# Mutating a nanobody against a Thermoprotei cupin domain-containing protein

The target is a cupin domain-containing protein from Thermoprotei: MSRKEVRVVKVNDVDAVIPLMCDVKGFKVKRLITKGRENSDKLMLGVCFVEPRAKGYRWSFTDKDEVYYVLRGRLRLKWDGNAVEFSEGDAVYLPAGYSYELENLSDEEAVIVYVLTPPIE

The starting binder is a nanobody, numbered sequentially along its chain: QVQLQESGGGLVQAGGSLRLSCAASGSINSDWFMGWYRQAPGKQREFVAISHGKDIFEAGSVKGRFTISRDNAKNTVYLQMNSLEPEDTAVYYCNVKNVDDSYWGQGTQVTVSA

In silico complex, binder last:
Amino acid sequence: MSRKEVRVVKVNDVDAVIPLMCDVKGFKVKRLITKGRENSDKLMLGVCFVEPRAKGYRWSFTDKDEVYYVLRGRLRLKWDGNAVEFSEGDAVYLPAGYSYELENLSDEEAVIVYVLTPPIE
Amino acid sequence: QVQLQESGGGLVQAGGSLRLSCAASGSINSDWFMGWYRQAPGKQREFVAISHGKDIFEAGSVKGRFTISRDNAKNTVYLQMNSLEPEDTAVYYCNVKNVDDSYWGQGTQVTVSA
Repeated sequence: MSRKEVRVVKVNDVDAVIPLMCDVKGFKVKRLITKGRENSDKLMLGVCFVEPRAKGYRWSFTDKDEVYYVLRGRLRLKWDGNAVEFSEGDAVYLPAGYSYELENLSDEEAVIVYVLTPPIE
Repeated sequence: QVQLQESGGGLVQAGGSLRLSCAASGSINSDWFMGWYRQAPGKQREFVAISHGKDIFEAGSVKGRFTISRDNAKNTVYLQMNSLEPEDTAVYYCNVKNVDDSYWGQGTQVTVSA
């Protein structure tokens, strides 16, 4: 029915909220491009803010891939006994099907852009 | 508006099983997240399990012991808890949410005796 349109979403116009998958202290997100608001039916994009040394954020998707791009900080991603570390300027591909856990390894706030396809909603 | 009715908590001996239910009323569909969190006395509320569409996610501490399932026709999420341990003692909260809204149940007590 309605036609898709170009949208600009300013990060300062979006409130930080608790992530959908897990309510763990120290993790907040701003969902910037969504299916419901921006009519984006193929991808979702947001920014995740992780307090210093915060850990224990866990999630899994059966059919959704994710990509991270790190704006600031140094983080660890764990899955199935594996771990990788990544930092500012790195991109991370998270295929569907694993159970992941994220941790901020630094004493400063970490900031990650995340893309999720297909979108949650 | 969404309202939640939880049931199934109680007292059980270690090694036993319980099944929690949470029935949601109002306008929800398969795109909503439905799941369970728990809070032990003096501790932060922690994630237990969540269902979204066909996806199921379980905390590492309960993986293999707890199973979440969902009946979309009844707008009801279940948590089958097997091999219960005293460390599972907590108030269990149903949570139903989407990108905009989040609703919590009143909580149901689960107590696992040694």

Every structure and binding effect described here is computed rather than measured.

## Design 1: D55S and N98D

Problem: If the binder gains D55S and N98D, does binding suffer?

Solution: Yes, predicted binding suffers. In CDR2, binder D55 lies against target F61 and hydrogen-bonds to both the backbone and side chain of T62, whereas binder N98 makes little contact. Serine may be too short to keep those bonds, but there is no reliable pose to check. The starting binder remains the incumbent, the best design so far.

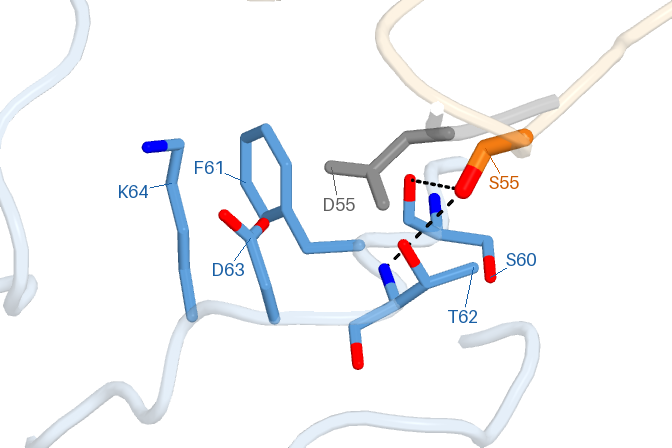
D55S is shown near target S60 through K64, with the old side chain gray, the new one orange and the target blue. In every panel, a dashed line is a polar contact in that particular model; the description keeps to bonds found in a majority of the models.

## Design 2: D31N and D55F

Problem: Imagine the incumbent with only D31N and D55F changed. How does affinity compare?

Solution: Predicted affinity is far lower, with no dependable pose. D31N removes a negative charge beside target E121, which seems helpful, but phenylalanine cannot reproduce binder D55's hydrogen bonds. That loss may outweigh any relief.

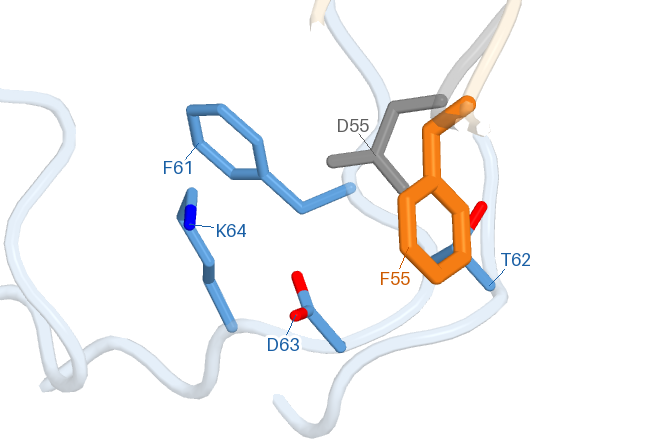
D55F is laid onto the earlier pose beside target F61 through K64.

## Design 3: F33Y, V99T and D101E

Problem: Are F33Y, V99T and D101E likely to reinforce the interaction?

Solution: No, they are predicted to undermine it. Binder F33 rests on target L20, M21 and I120, binder V99 meets target R31, and binder D101 has no lasting contact. Added polarity might disturb the packing, but without a trustworthy pose the cause stays open.

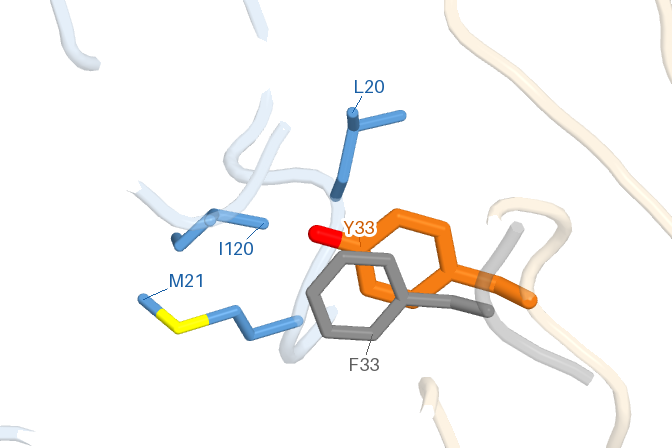
F33Y appears with target L20, M21 and I120.

## Design 4: D55S and K97D

Problem: Is D55S with K97D an upgrade or a downgrade?

Solution: It is a large predicted downgrade, and its pose is uncertain. Besides altering binder D55, it removes the lysine in CDR3 that leans on target L20 and hydrogen-bonds to its backbone. Short, negative aspartate probably does neither job well.

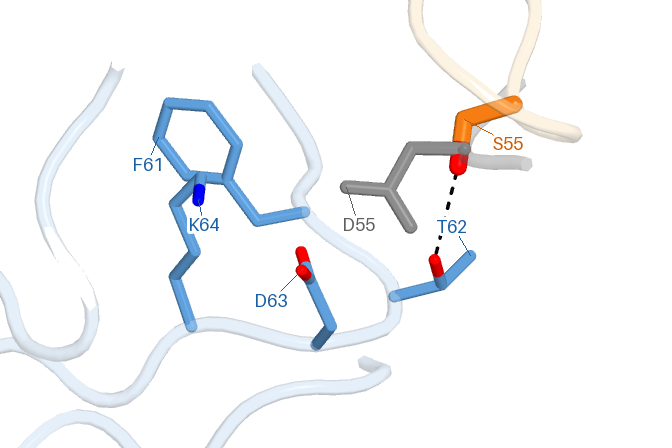
D55S appears with target F61 through K64.

## Design 5: I50R and D55N

Problem: Do I50R and D55N disrupt association?

Solution: Yes, modelled association is disrupted, and no clear pose emerges. Binder I50 offers target M21 a hydrophobic surface, where arginine would bring a charge. Asparagine keeps the size of binder D55 but changes its charge and hydrogen bonding. Either mutation could be costly.

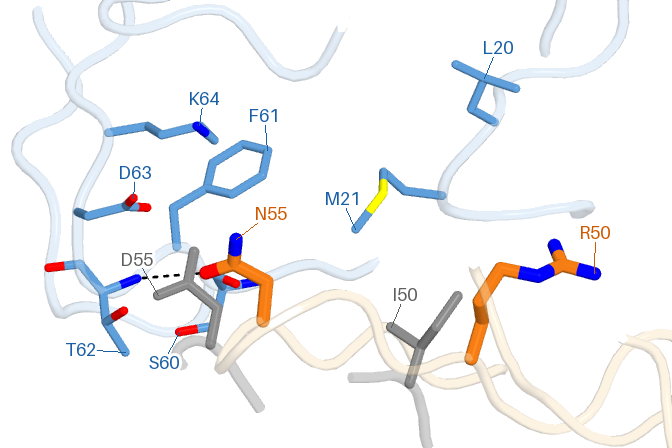
D55N and I50R appear with target L20, M21 and S60 through K64.

## Design 6: A59Y and V99R

Problem: Do A59Y and V99R give a better, worse or equivalent binder?

Solution: The prediction is a better binder, which becomes the incumbent. Binder A59 has no lasting contact, but the larger tyrosine reaches target V24 and G56. Binder position 99 trades its contacts with target R31 for a salt bridge to E121, although its new positive charge sits near R31.

The pose also shifts. Binder Y37 gains a hydrogen bond to target D23, binder F47 settles against target D23 and V24, and binder F57 leaves target S60. Both the added surface and the charge pair may contribute.

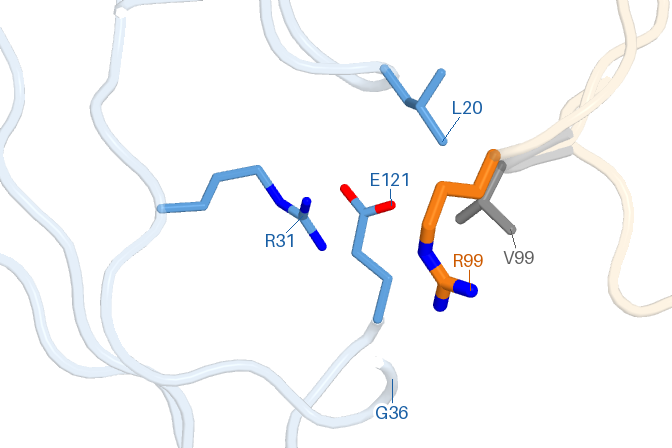
V99R appears near target L20, R31 and E121, with the old binder laid onto the new pose.

## Design 7: F33Y, I56T and S102N

Problem: If F33Y, I56T and S102N are added, does binding suffer?

Solution: No, predicted binding improves, and all three join the incumbent. Binder Y33 keeps target L20 and M21 but loses I120. Binder T56 retains a backbone hydrogen bond with target S60, and binder position 102 still has no lasting contact. Elsewhere, binder Y59 gains target Y57, and binder R99 no longer sits near target R31. These indirect changes may explain the gain, though no single mutation can claim it.

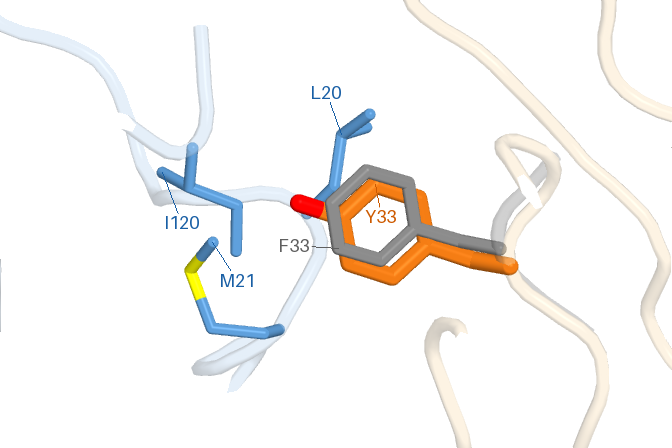
F33Y is drawn beside target L20, M21 and I120.

## Design 8: Y33R and F57M

Problem: Picture the incumbent with Y33R and F57M. How does affinity compare?

Solution: Computed affinity is far lower, with no reliable pose. Binder Y33 covers target L20 and M21, while binder F57 nestles among target M21, Y57, W59 and F61. Exchanging two rings for a charged chain and a flexible one probably suits this largely hydrophobic surface poorly.

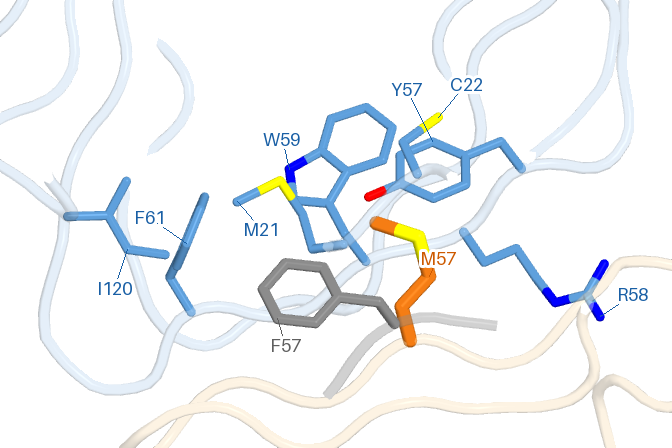
F57M is laid onto the earlier pose near target M21, Y57, W59 and F61.

## Design 9: K54G and E58D

Problem: Are K54G and E58D likely to reinforce the interaction?

Solution: Yes, reinforcement is predicted, and this design becomes the incumbent. Like the glutamate it replaces, binder D58 engages target R58 through packing, a salt bridge and a backbone hydrogen bond. K54G loses a backbone hydrogen bond to target T62, and binder H52 leaves target I120, so the contacts do not explain the gain. Glycine may ease the loop's turn, or the shorter acid may be easier to hold still.

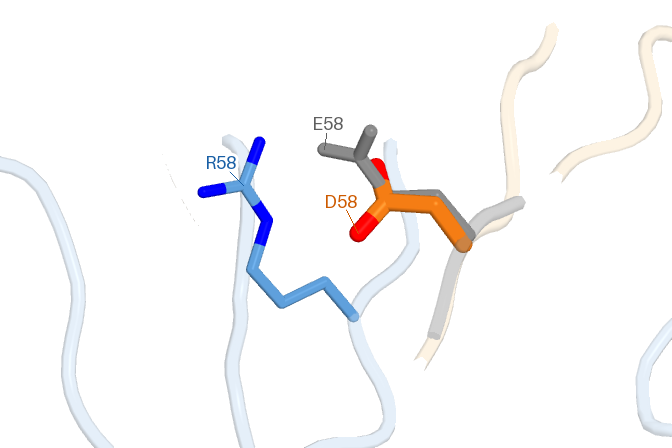
E58D appears with target R58.

## Design 10: F57V and N98V

Problem: Is F57V with N98V an upgrade or a downgrade?

Solution: It is a large predicted downgrade. Binder V57 keeps target Y57 and picks up L20 and C22, but gives up M21, W59 and F61. Binder I50 and Y59 also lose packing, although F47 and K97 gain some. Since binder N98 only grazes target L20 and V98 has no lasting contact, the missing ring is the likelier cause.

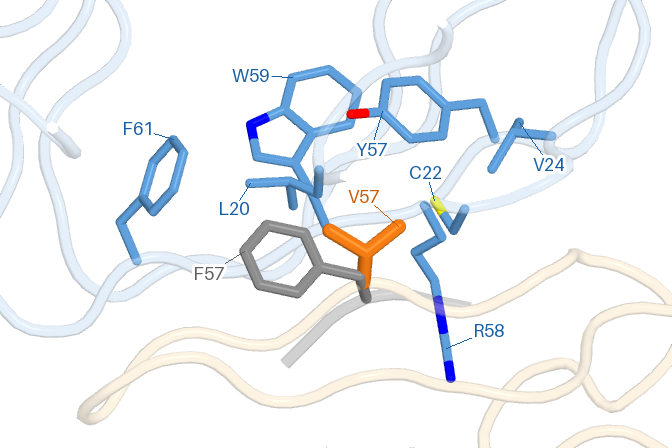
F57V appears among target L20, C22, Y57, W59 and F61.

## Design 11: D58E and Y59A

Problem: Do D58E and Y59A disrupt association?

Solution: Yes, modelled association is severely disrupted. Both mutations restore starting residues. Alanine only brushes target V24 and G56, where tyrosine covers both and Y57. Binder E58 keeps its backbone bond and packing with target R58 but here lacks the salt bridge. Glutamate forms that bridge in an earlier incumbent, so its length alone is unlikely to be the explanation.

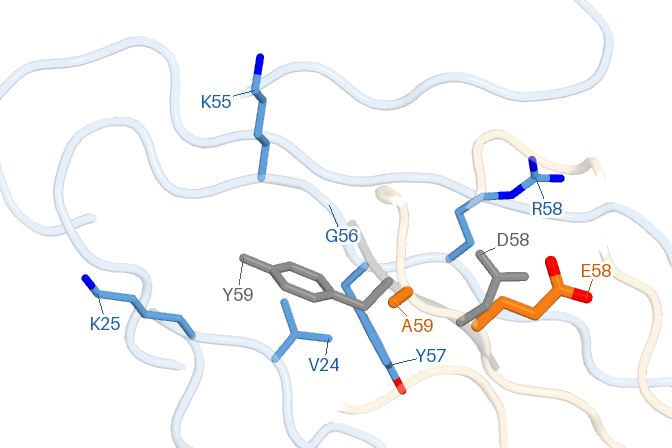
D58E and Y59A appear near target V24, G56, Y57 and R58.

## Design 12: Y33L and Y59F

Problem: Do Y33L and Y59F give a better, worse or equivalent binder?

Solution: The prediction is roughly equivalent, so the incumbent stays. Binder L33 still meets target L20 and M21, and binder F59 still meets target V24, G56 and Y57. This suggests that hydrophobic coverage matters more than either tyrosine's hydroxyl.

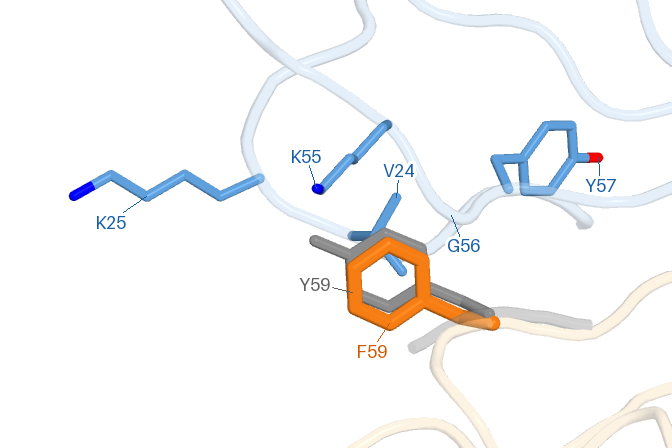
Y59F appears near target V24, G56 and Y57.

## Design 13: D58Y, Y59D and K97W

Problem: If D58Y, Y59D and K97W are made, does binding suffer?

Solution: Yes, predicted binding suffers greatly, and the pose is unresolved. The swap takes the acid away from target R58 and puts a charge where a ring covers target V24, G56 and Y57, probably mismatching both sites. Tryptophan may also be too bulky where binder K97 touches target L20.

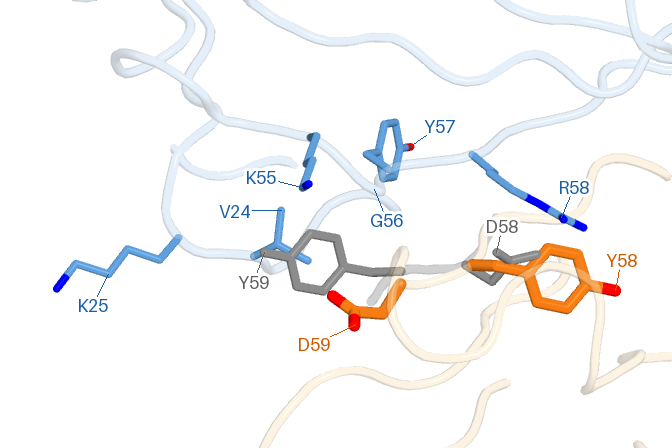
Y59D and D58Y are laid onto the earlier pose near target V24, G56, Y57 and R58.

## Design 14: D55R, T56V and R99K

Problem: Imagine the incumbent with D55R, T56V and R99K. How does affinity compare?

Solution: Predicted affinity is far lower, in a different pose. The incumbent's D55 hydrogen-bonds to target T62 and forms a salt bridge with K64, which arginine would probably repel. Binder R55 instead meets target E121, binder K99 lacks the bridge to E121, and binder V56 loses target S60. So broad a rearrangement obscures each mutation's share.

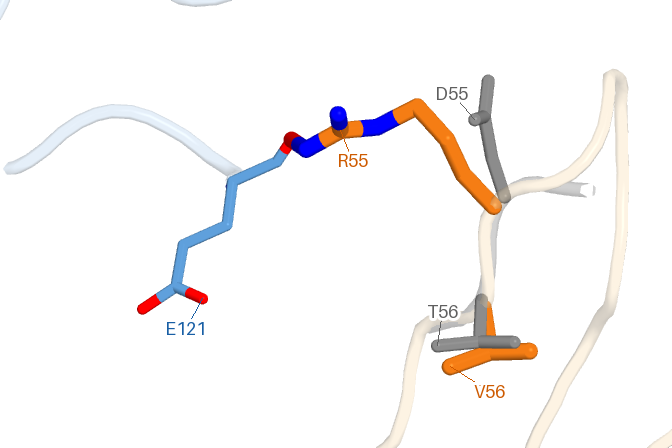
D55R and T56V appear with target E121, the old binder laid onto the new pose.

## Design 15: D55S and Y59F

Problem: Are D55S and Y59F likely to reinforce the interaction?

Solution: No, they are predicted to undermine it sharply. Binder S55 still touches target F61 but loses the hydrogen bonds to T62 and the bridge to K64. Binder F57 also leaves target Y57. Because binder F59 preserves the tyrosine's contacts and appears tolerated in design 12, suspicion falls mainly on D55S.

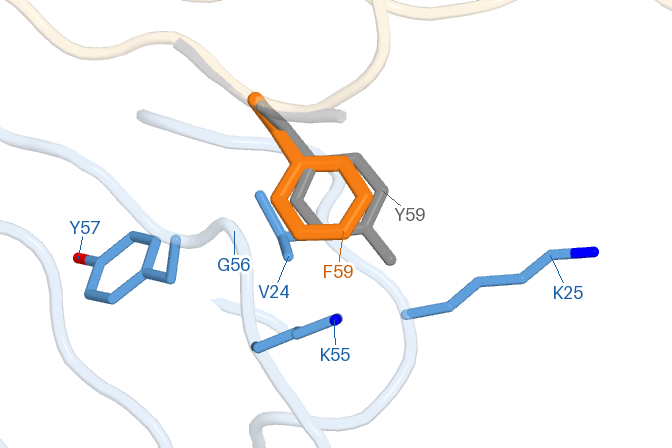
Y59F is drawn beside target V24, G56 and Y57.

## Design 16: T56L and D58R

Problem: Is T56L with D58R an upgrade or a downgrade?

Solution: It is a large computed downgrade, with no convincing pose. Binder T56 and D58 pair backbone to backbone with a target strand, at S60 and R58 respectively. Leucine could in principle keep its backbone bond, but D58R turns attraction to target R58 into likely repulsion, which may unsettle the pairing.

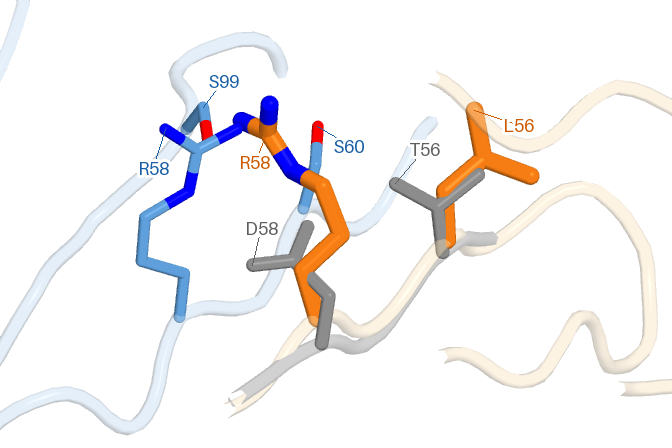
D58R and T56L are laid onto the earlier pose near target R58, S60 and S99.

## Design 17: Y33I and D58Y

Problem: Do Y33I and D58Y disrupt association?

Solution: Yes, predicted association is badly disrupted. Binder I33 keeps target L20 and M21, and binder H52 gains contact with that methionine. Binder Y58 retains its packing and backbone bond with target R58 but cannot form the salt bridge. The missing charge is the clearest suspect, though isoleucine's shape may also matter.

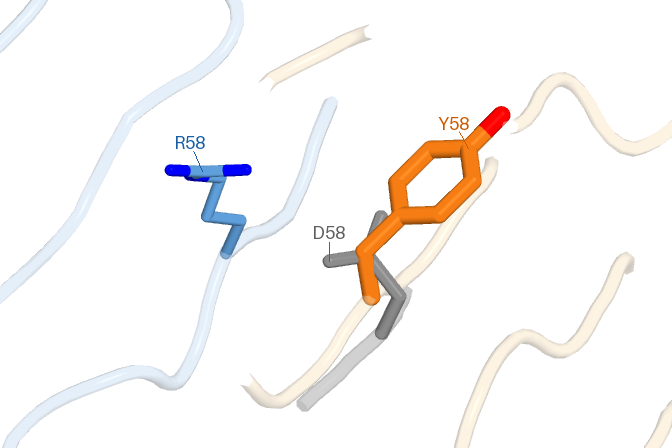
D58Y appears with target R58.

## Design 18: N98Y and R99E

Problem: Do N98Y and R99E give a better, worse or equivalent binder?

Solution: The prediction is a far worse binder. R99E removes the salt bridge to target E121 and leaves an acid that only grazes target M21, plausibly because E121 repels it. Binder Y98 finds no lasting contact in compensation, while binder Y33 and K97 both lose target L20.

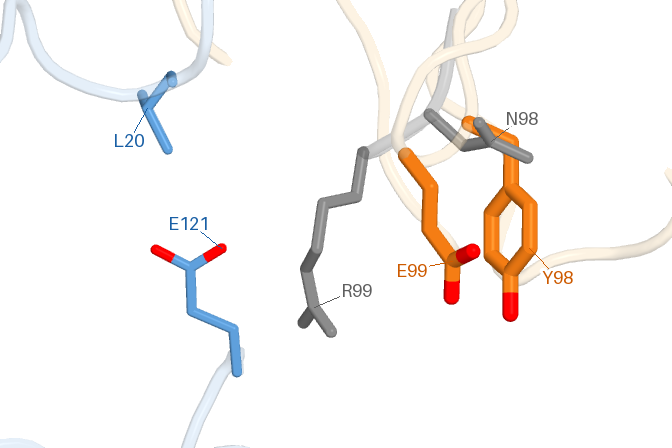
R99E and N98Y appear with target L20 and E121.

## Design 19: T56D and N98D

Problem: If T56D and N98D are made, does binding suffer?

Solution: Yes, predicted binding suffers greatly, and the pose changes. Binder position 56 loses its backbone bond with target S60 and only skims E121, while binder position 98 exchanges a faint contact with target L20 for one with I18. The added negative charge may disfavor the incumbent's pose, but the contacts do not show how.

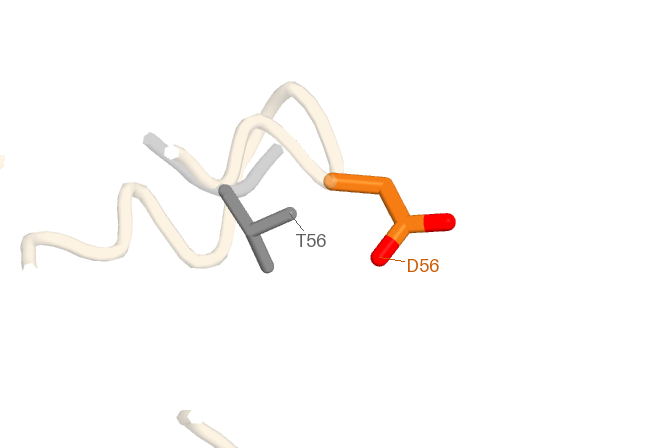
T56D is shown with the old binder laid onto the new pose.

## What this target wants from a binder

Design 9 is the overall best, carrying F33Y, K54G, I56T, E58D, A59Y, V99R and S102N. It is predicted to bind far better than the starting nanobody, with moderate confidence in the modelled interface.

Its sequence is: QVQLQESGGGLVQAGGSLRLSCAASGSINSDWYMGWYRQAPGKQREFVAISHGGDTFDYGSVKGRFTISRDNAKNTVYLQMNSLEPEDTAVYYCNVKNRDDNYWGQGTQVTVSA

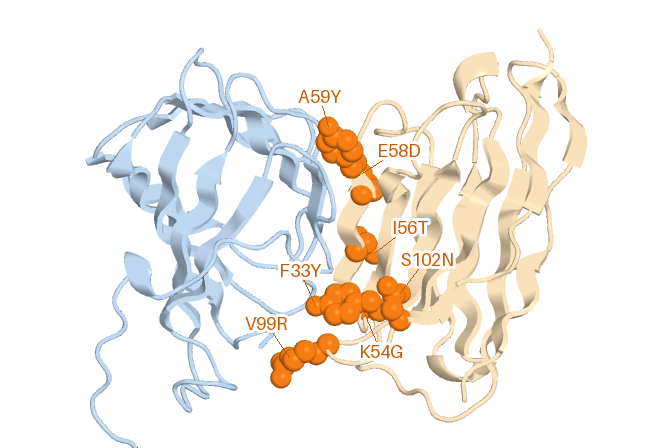
The final complex shows the target in pale blue, the binder in pale orange and the side chains that differ from the start as orange spheres.

The predictions favor a binder that runs CDR2 along a target strand, with backbone hydrogen bonds from binder T56, D58 and framework G60 to target S60, R58 and G56. Side-chain preferences are inferences, since every design combines mutations. They point to aspartate at binder 55 for target T62 and K64, despite nearby D63, and aspartate at binder 58 for target R58. Rings suit binder 57 and 59: phenylalanine against target M21, Y57, W59 and F61, then tyrosine or phenylalanine against target V24, G56 and Y57.

Around this core, the models favor hydrophobic surface at binder 33 and 50 for the patch at target L20 and M21, lysine at binder 97 beside target L20, and arginine at binder 99 facing target E121. The binder's unmutated framework also takes part, with Y37 and F47 at target D23 and V24, and binder K63 forming a salt bridge to target E101.

The predictions discourage replacing binder D55, removing the negative charge at 58, shrinking the rings at 57 and 59, putting charges against the hydrophobic patches, and introducing acids at binder 56 or 97 through 99.